Side-chain edits in a minibinder against phytanoyl-CoA dioxygenase PhyH

A tryptophan on a β-strand is the landmark of this site on phytanoyl-CoA dioxygenase PhyH from Micromonosporaceae, the target of a 66-residue minibinder. All structures and binding outcomes described here were computed, and none was measured.

The target, which may be one domain of the enzyme: MDHGEVGMLFLSAVDPGQGAQQPHFDAGVYPLPREVEAETNVIWALDDFTADNGATLVAPGSHRWAAARQPAADELVPVVMPAGHALVYSGRLWHAAGHNRSRATRRALICEHVLPWLRPADNHILATGVEGLRTIGPQLRRLTGVAMASEYLGLVAGRDSELWLTERP

The starting binder: MSDEEFERIIKLAIVVFRKLKEQGLLYVPMAMVKREGNTFIYEITFDNGEIERVRIDVSEEELEAV

Structure prediction before any mutation:
């Protein structure tokens, strides 16, 4: 299955004392069979991830579980890693932000990459705007989802979206 | 962290993602990216417990092109 260049980049933070997130799998937002590999996600640690500061919890092997199965608390394990490291995981993997029992905020950069024909969680095209899209570099531009998803998906007035964007009207 | 460090981490993330996609490595159940400067070790854990490691290098030229 082709993972396109449509992505979502956002800062995520877990504040001191913030309780654990409900476990979820990211692809569950789409009305697709669970077997579809709709997205791959990356969590970059901007602070150290420790067992006590809200590090991401994962349920190993849970990408294979039936849709109705949810993780028990003892099936979730913290991903411990220093700042600058990242976790890459299938959108089918059950996970949650952990409880932050420390005195500092734990920050992460989340990169969400979905199939190019799926609508991303955020509308980066609108948020960036045409002038903004013309200003940023081509790799970052493609992460907004402005590029063609296939031969016919994403045309602007019958033209390739990136050509339309970078050529003068 | 400083604005410079934050911007550099974003650029590194973009380049590493592109390289993982080009090598066909994005469709994994779970993997770790371990950073050593501009070198990243992509460590894939398979269902049978086996671990595969792939080295990913990022040049300053690649970062500037982002």
């Amino acid at each position: 299955m082709d993972h396109g260049e449509v992505g979502m980049l956002f800062l995520s933070a877990v504040d001191p004392g913030q309780g654990a997130q409900q476990p979820h799998f990211d692809a569950g937002v789409y009305p697709l069979p669970r077997e579809v590999e709709a997205e791959t996600n990356v969590i970059w640690a901007l602070d150290d991830f420790t067992a006590d500061n809200g590090a991401t919890l994962v349920a190993p092997g849970s990408h294979r579980w039936a849709a109705a199965r949810q993780p028990a608390a003892d099936e979730l394990v913290p991903v411990v890693m220093p700042a600058g490291h990242a976790l890459v995981y299938s959108g089918r993997l059950w996970h949650a932000a952990g409880h932050n029992r420390s005195r500092a905020t734990r920050r992460a950069l989340i990169c969400e990459h979905v199939l190019p024909w799926l609508r991303p969680a955020d509308n980066h095209i609108l948020a960036t705007g045409v002038e903004g899209l013309r200003t940023i570099g081509p790799q970052l531009r493609r992460l907004t989802g402005v590029a063609m998803a296939s031969e016919y998906l994403g045309l602007v007035a019958g033209r390739d979206s990136e050509l339309w964007l970078t050529e003068r009207p | 962290m400083s604005d410079e460090e934050f911007e550099r981490i974003i650029k590194l993330a973009i380049v590493v993602f592109r390289k993982l996609k080009e090598q066909g490595l994005l469709y994994v159940p779970m993997a770790m990216v371990k950073r050593e400067g501009n070198t990243f070790i992509y460590e894939i854990t398979f269902d049978n417990g086996e671990i595969e490691r792939v080295r990913i290098d990022v040049s300053e030229e690649e970062l500037e092109a982002v």

In the starting model, the binder's A13, V16, V33 and F40 gathered around that tryptophan, the target's W44. The binder's first helix lay across the target's sheet, while its first strand and the preceding loop made backbone hydrogen bonds to the target's A86, V88 and S90. Each variant carried one edit and was compared with the current lead, initially this starting design.

Y27L changed a binder loop tyrosine that only grazed the target's E37. Predicted affinity stayed about the same, and the edit was not kept. Leucine found no lasting contact with the target. The tyrosine probably contributed too little in this pose for its removal to matter.

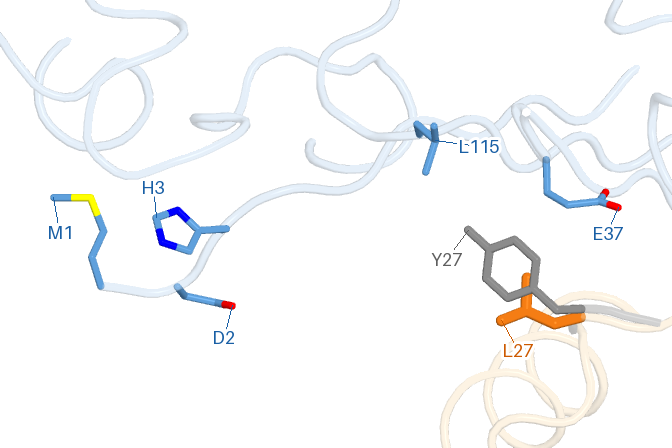
Y27L near the target's E37 and L115, with the old side chain in gray, the new one in orange and target residues in blue. Each close-up shows one of several predicted models, with close polar atoms joined by dashes; the description keeps to bonds found in a majority of the models.

A13I enlarged an alanine of the binder's first helix that rested against the target's W44. The edit was expected to reduce affinity and was dropped. Isoleucine kept W44 and reached the target's L109 and C111, and the binder's F6 and I10 also gained contacts. These gains do not explain the result, although a bulky, β-branched side chain may fit poorly where the helix approaches the sheet so closely.

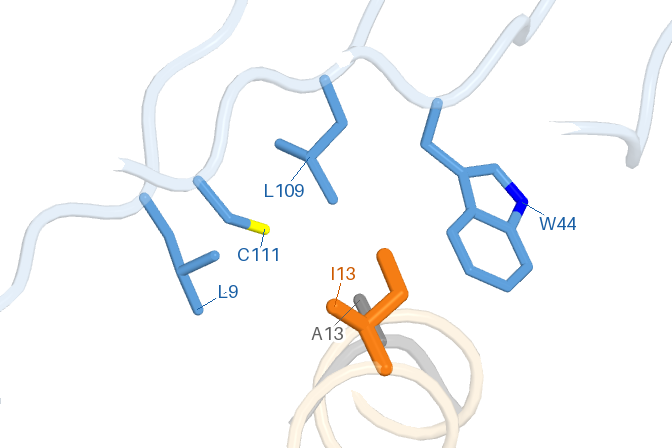
A13I with the target's L9, W44, L109 and C111.

V33I added a carbon to a valine in the binder's first strand, which lay against the target's W44 and A86 and shared a backbone hydrogen bond with A86. This variant was predicted to stabilize the complex and became the current lead. Isoleucine preserved those interactions and extended to the target's V88, though the binder's R18 stopped packing against the target's Q139. The extra carbon probably filled a little hydrophobic space while retaining the β-branching that suits a strand.

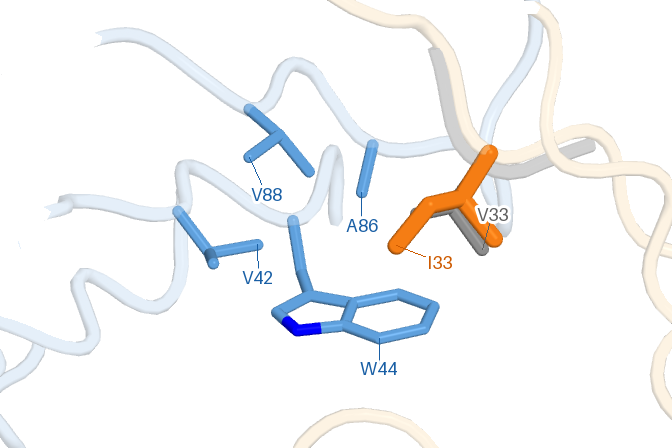
V33I among the target's V42, W44, A86 and V88.

Next door, M32I replaced a methionine that touched the target's V79, M81 and L87. The model indicated little change in affinity, so methionine stayed. Isoleucine reached only L87, which suggests that the other contacts were dispensable or that its preference for strands offset their loss.

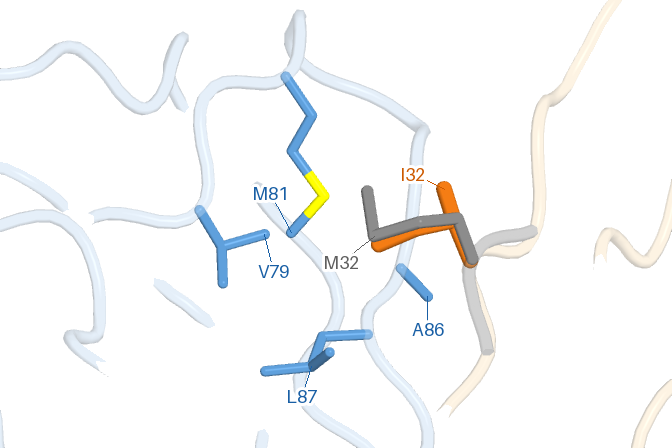
M32I beside the target's V79, M81 and L87.

F17K put a charge in the binder's first helix, where phenylalanine had leaned on the target's E5 and H113. It was predicted to diminish binding and was set aside. Lysine still touched H113 and formed a salt bridge with E5. An ion pair must pay for stripping water from its charges, and this one apparently could not make up for a broad nonpolar ring.

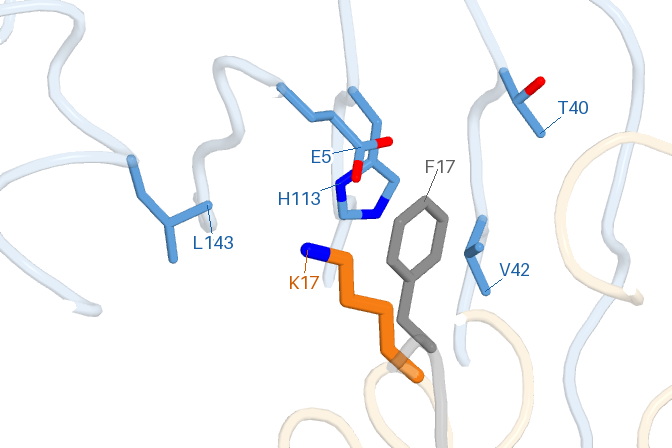
F17K with the target's E5, T40, V42, H113 and L143.

One helical turn along, K21M removed the charge from a binder lysine that formed a salt bridge with the target's E5. The change was expected to enhance affinity, and the current lead became V33I/K21M. Methionine packed against the target's H113 and L143. Other contacts shifted too, with the binder's F17 reaching the target's V42 and its I14 reaching the target's L9. A flexible nonpolar chain covering this patch seems to have been worth more than the salt bridge.

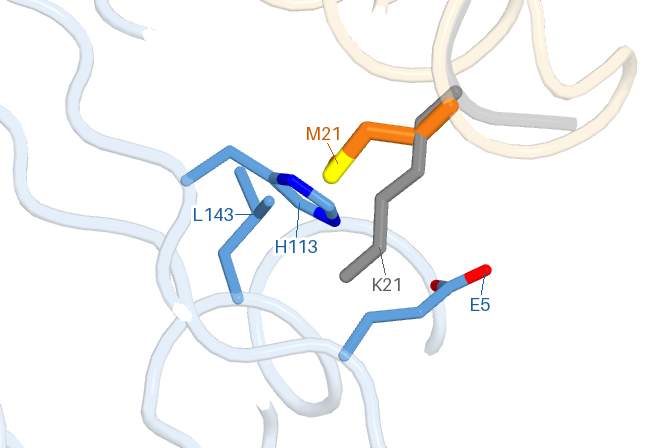
K21M near the target's E5, H113 and L143, with the old binder laid onto the new pose.

F17Y added a hydroxyl to the binder's phenylalanine, which by then sat among the target's V42, C111, H113 and L143. The variant was predicted to destabilize the complex, and phenylalanine was retained. Tyrosine made a hydrogen bond to H113 but lost V42, while the binder's R18 and M21 lost L143 and its Y27 lost H113. Accommodating the hydroxyl may have disturbed the surrounding packing. As with lysine, a polar group here appeared to cost more than its new bond returned.

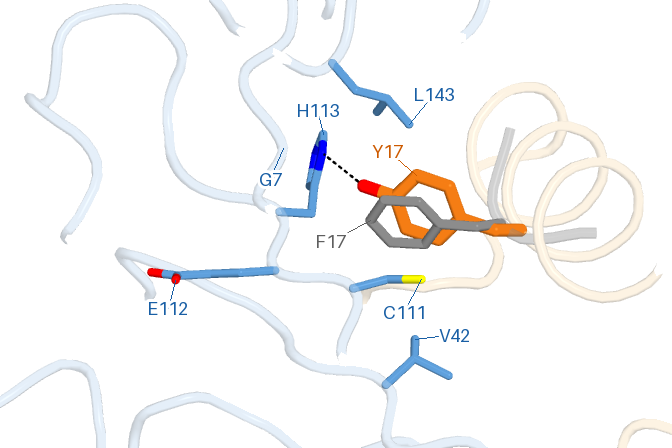
F17Y among the target's V42, C111, E112, H113 and L143.

R35K exchanged one positive residue for another in the binder's first strand, where arginine lay against the target's G84 and made a backbone hydrogen bond to H85. Binding was predicted to diminish, so the edit went no further. Lysine only brushed those residues, the hydrogen bond disappeared, and the binder's R18 and M21 lost the target's L143. Since the charge was unchanged, arginine's reach and flat guanidinium group may have been what helped seat this end of the strand.

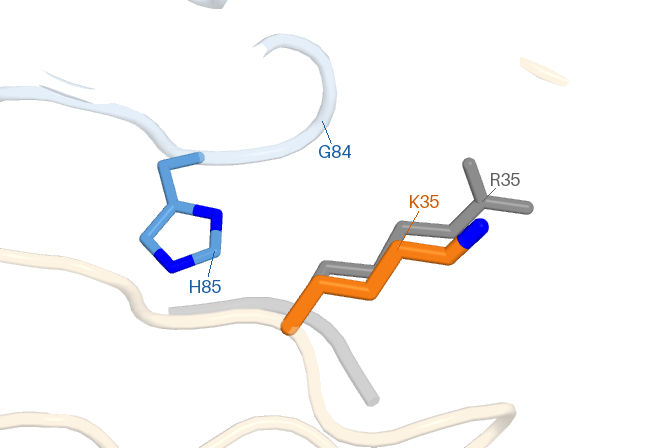
R35K beside the target's G84 and H85.

M21S shortened the binder's methionine that covered the target's H113 and L143. This edit was expected to reduce affinity and was not adopted. Serine formed a hydrogen bond to the target's E5 but gave up both packing partners. Lysine and serine had each made a polar link to E5 and each fared worse than methionine, pointing to nonpolar coverage as the more useful role for this position.

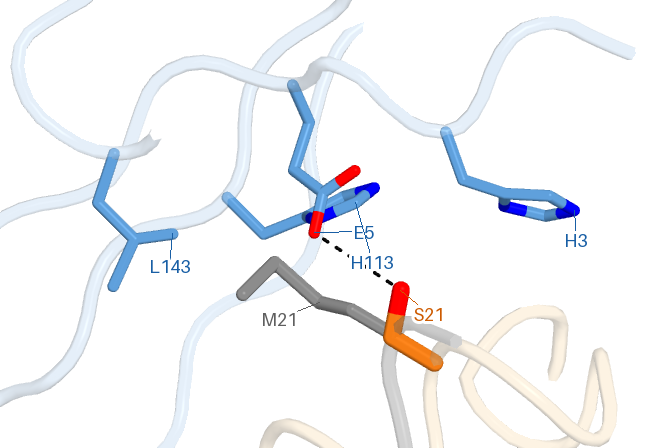
M21S with the target's H3, E5, H113 and L143.

A31G removed the methyl group from an alanine in the binder's first strand, which both touched the target's V88 and shared a backbone hydrogen bond with it. The edit was predicted to boost binding, making V33I/K21M/A31G the current lead. Glycine kept the hydrogen bond and lost the packing. Elsewhere, the binder's F17 gained the target's E112 and its Y27 gained E39 and T40, while its R18 lost L143. Glycine usually weakens a strand, but here less bulk or greater backbone freedom may have let the nearby loop settle against the target.

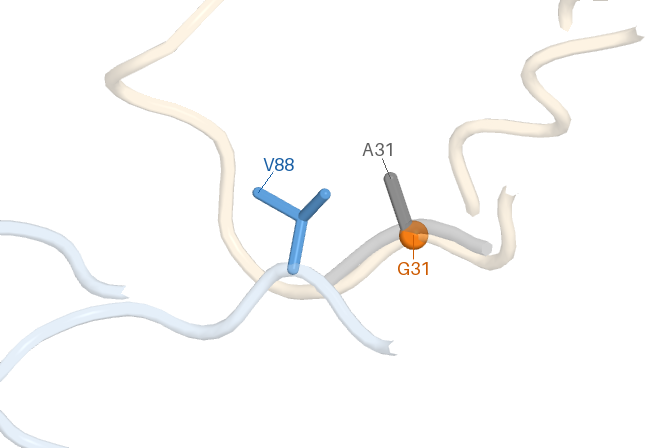
A31G next to the target's V88.

In the binder's second strand, F40I replaced a phenylalanine that rested on the target's W44. Affinity was expected to be sharply reduced, and the variant was discarded. Isoleucine made no persistent target contact. Although the binder's L12 picked up W44, its R18, M21 and Y27 each lost an interaction. Being hydrophobic was apparently not enough, and the ring's reach and flat face were probably needed to meet the tryptophan.

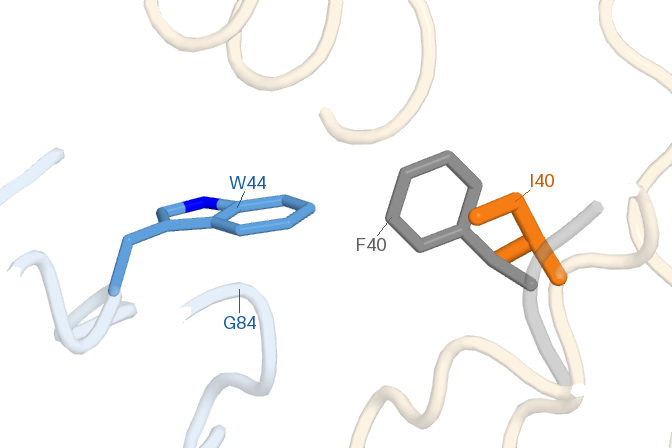
F40I near the target's W44 and G84.

L26A trimmed a binder loop leucine that packed against the target's T40 and H113 and made a backbone hydrogen bond to T40. The model predicted that this would strongly destabilize the complex, so leucine remained. Alanine held the hydrogen bond but neither packing contact. The binder's F17 also lost the target's C111 and E112, and its M21 lost H113. Leucine thus seems to have supported a cluster of side chains around that histidine.

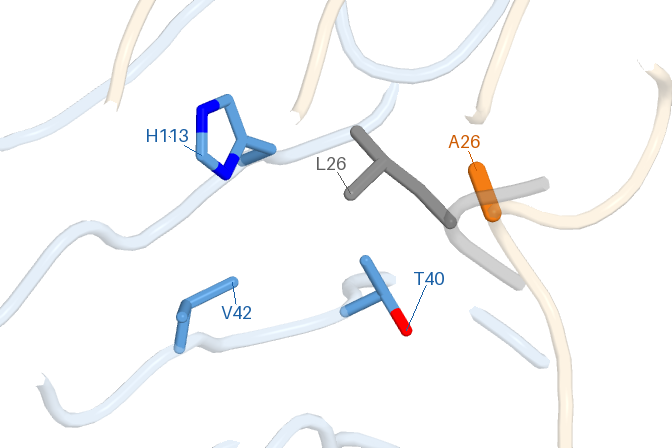
L26A with the target's T40, V42 and H113.

D47T neutralized a binder loop aspartate that hydrogen-bonded to the target's H63 and both touched and formed a salt bridge with R64. Predicted binding was essentially unchanged, and the current lead stood. Threonine preserved the hydrogen bond and the packing without the salt bridge, suggesting that the charge added little.

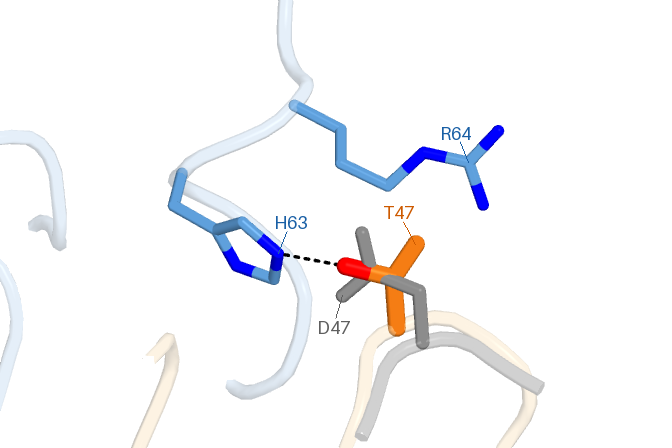
D47T beside the target's H63 and R64.

V16T swapped a methyl for a hydroxyl in the binder's first helix, on a valine lying against the target's W44. It was predicted to diminish binding greatly and was not carried forward. Threonine still touched W44, but the binder's Y27 lost its packing on the target's E37, E39 and T40. Because valine and threonine have nearly the same shape, the likely cost was a poorly satisfied hydroxyl in nonpolar surroundings. Why the loop contacts changed is unclear.

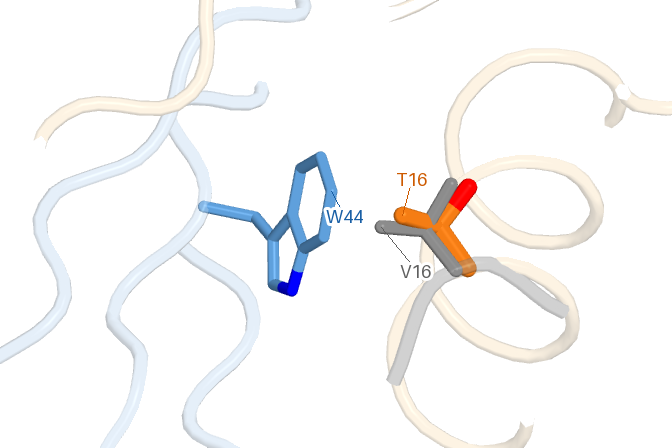
V16T against the target's W44.

I33F placed a ring in the binder's first strand, where isoleucine touched the target's W44, A86 and V88 and kept the backbone hydrogen bond to A86. This variant was expected to reduce affinity severely and was abandoned. The model could not place it on the target with confidence, so no new contacts could be assigned. A space that favored isoleucine over valine was plausibly too tight for phenylalanine.

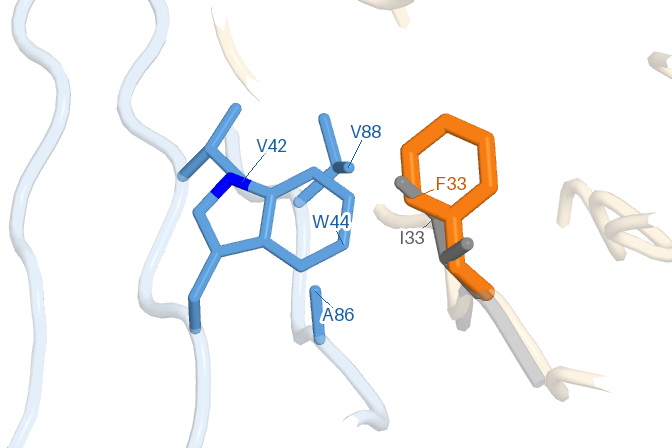
I33F with the target's V42, W44, A86 and V88.

R18H altered an arginine in the binder's first helix that touched and hydrogen-bonded to the target's Q139. Expected affinity hardly moved, and arginine was left in place. Histidine kept the packing without the hydrogen bond, and the binder's R35 lost its backbone bond to the target's H85. Neither bond appeared decisive by itself in this setting.

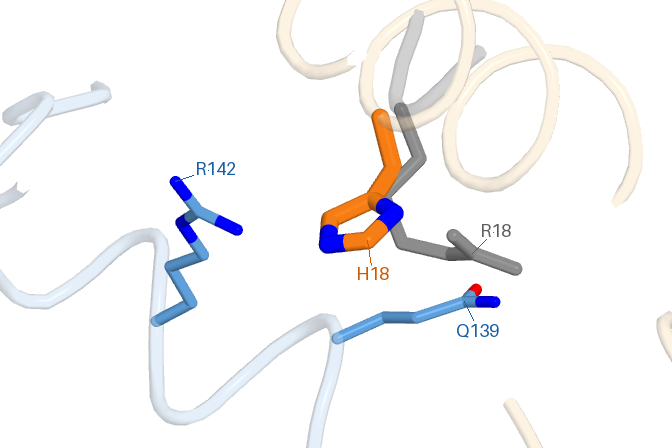
R18H near the target's Q139 and R142.

The best design overall was V33I/K21M/A31G. It was predicted to bind far better than the starting design, with a confidently modelled interface.

Its sequence: MSDEEFERIIKLAIVVFRKLMEQGLLYVPMGMIKREGNTFIYEITFDNGEIERVRIDVSEEELEAV

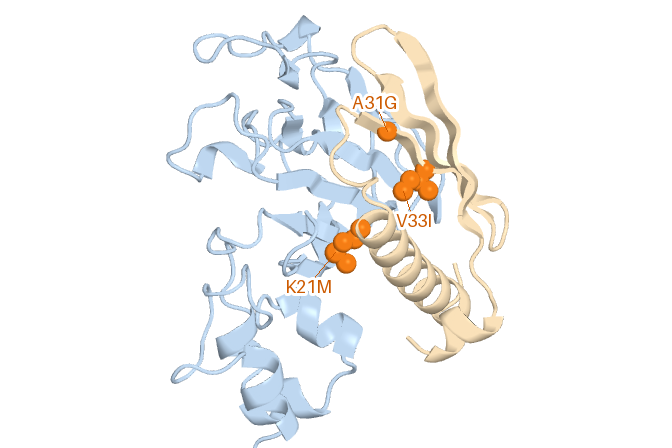
The final complex, with the target in pale blue, the binder in pale orange and the side chains that differ from the start as orange spheres.

For this target, the predictions favored closely fitted nonpolar packing in two areas. Around the target's W44, they preferred a small alanine at binder position 13, a nonpolar valine at 16, isoleucine at 33 and an aromatic ring at 40. Around the target's H113, they preferred phenylalanine at binder position 17, methionine at 21 and leucine at 26. Along the binder strand that paired with the target's A86 and V88, glycine was favored at 31 and arginine at 35.

Binder positions 18, 32 and 47 tolerated the replacements tried, as did 27, though it was tested before its tyrosine gained further contacts. The predictions argued against polar groups at 16, 17 and 21, even when these formed a hydrogen bond or salt bridge, against excess bulk at 13 and 33, and against shortening the side chains at 26 and 40.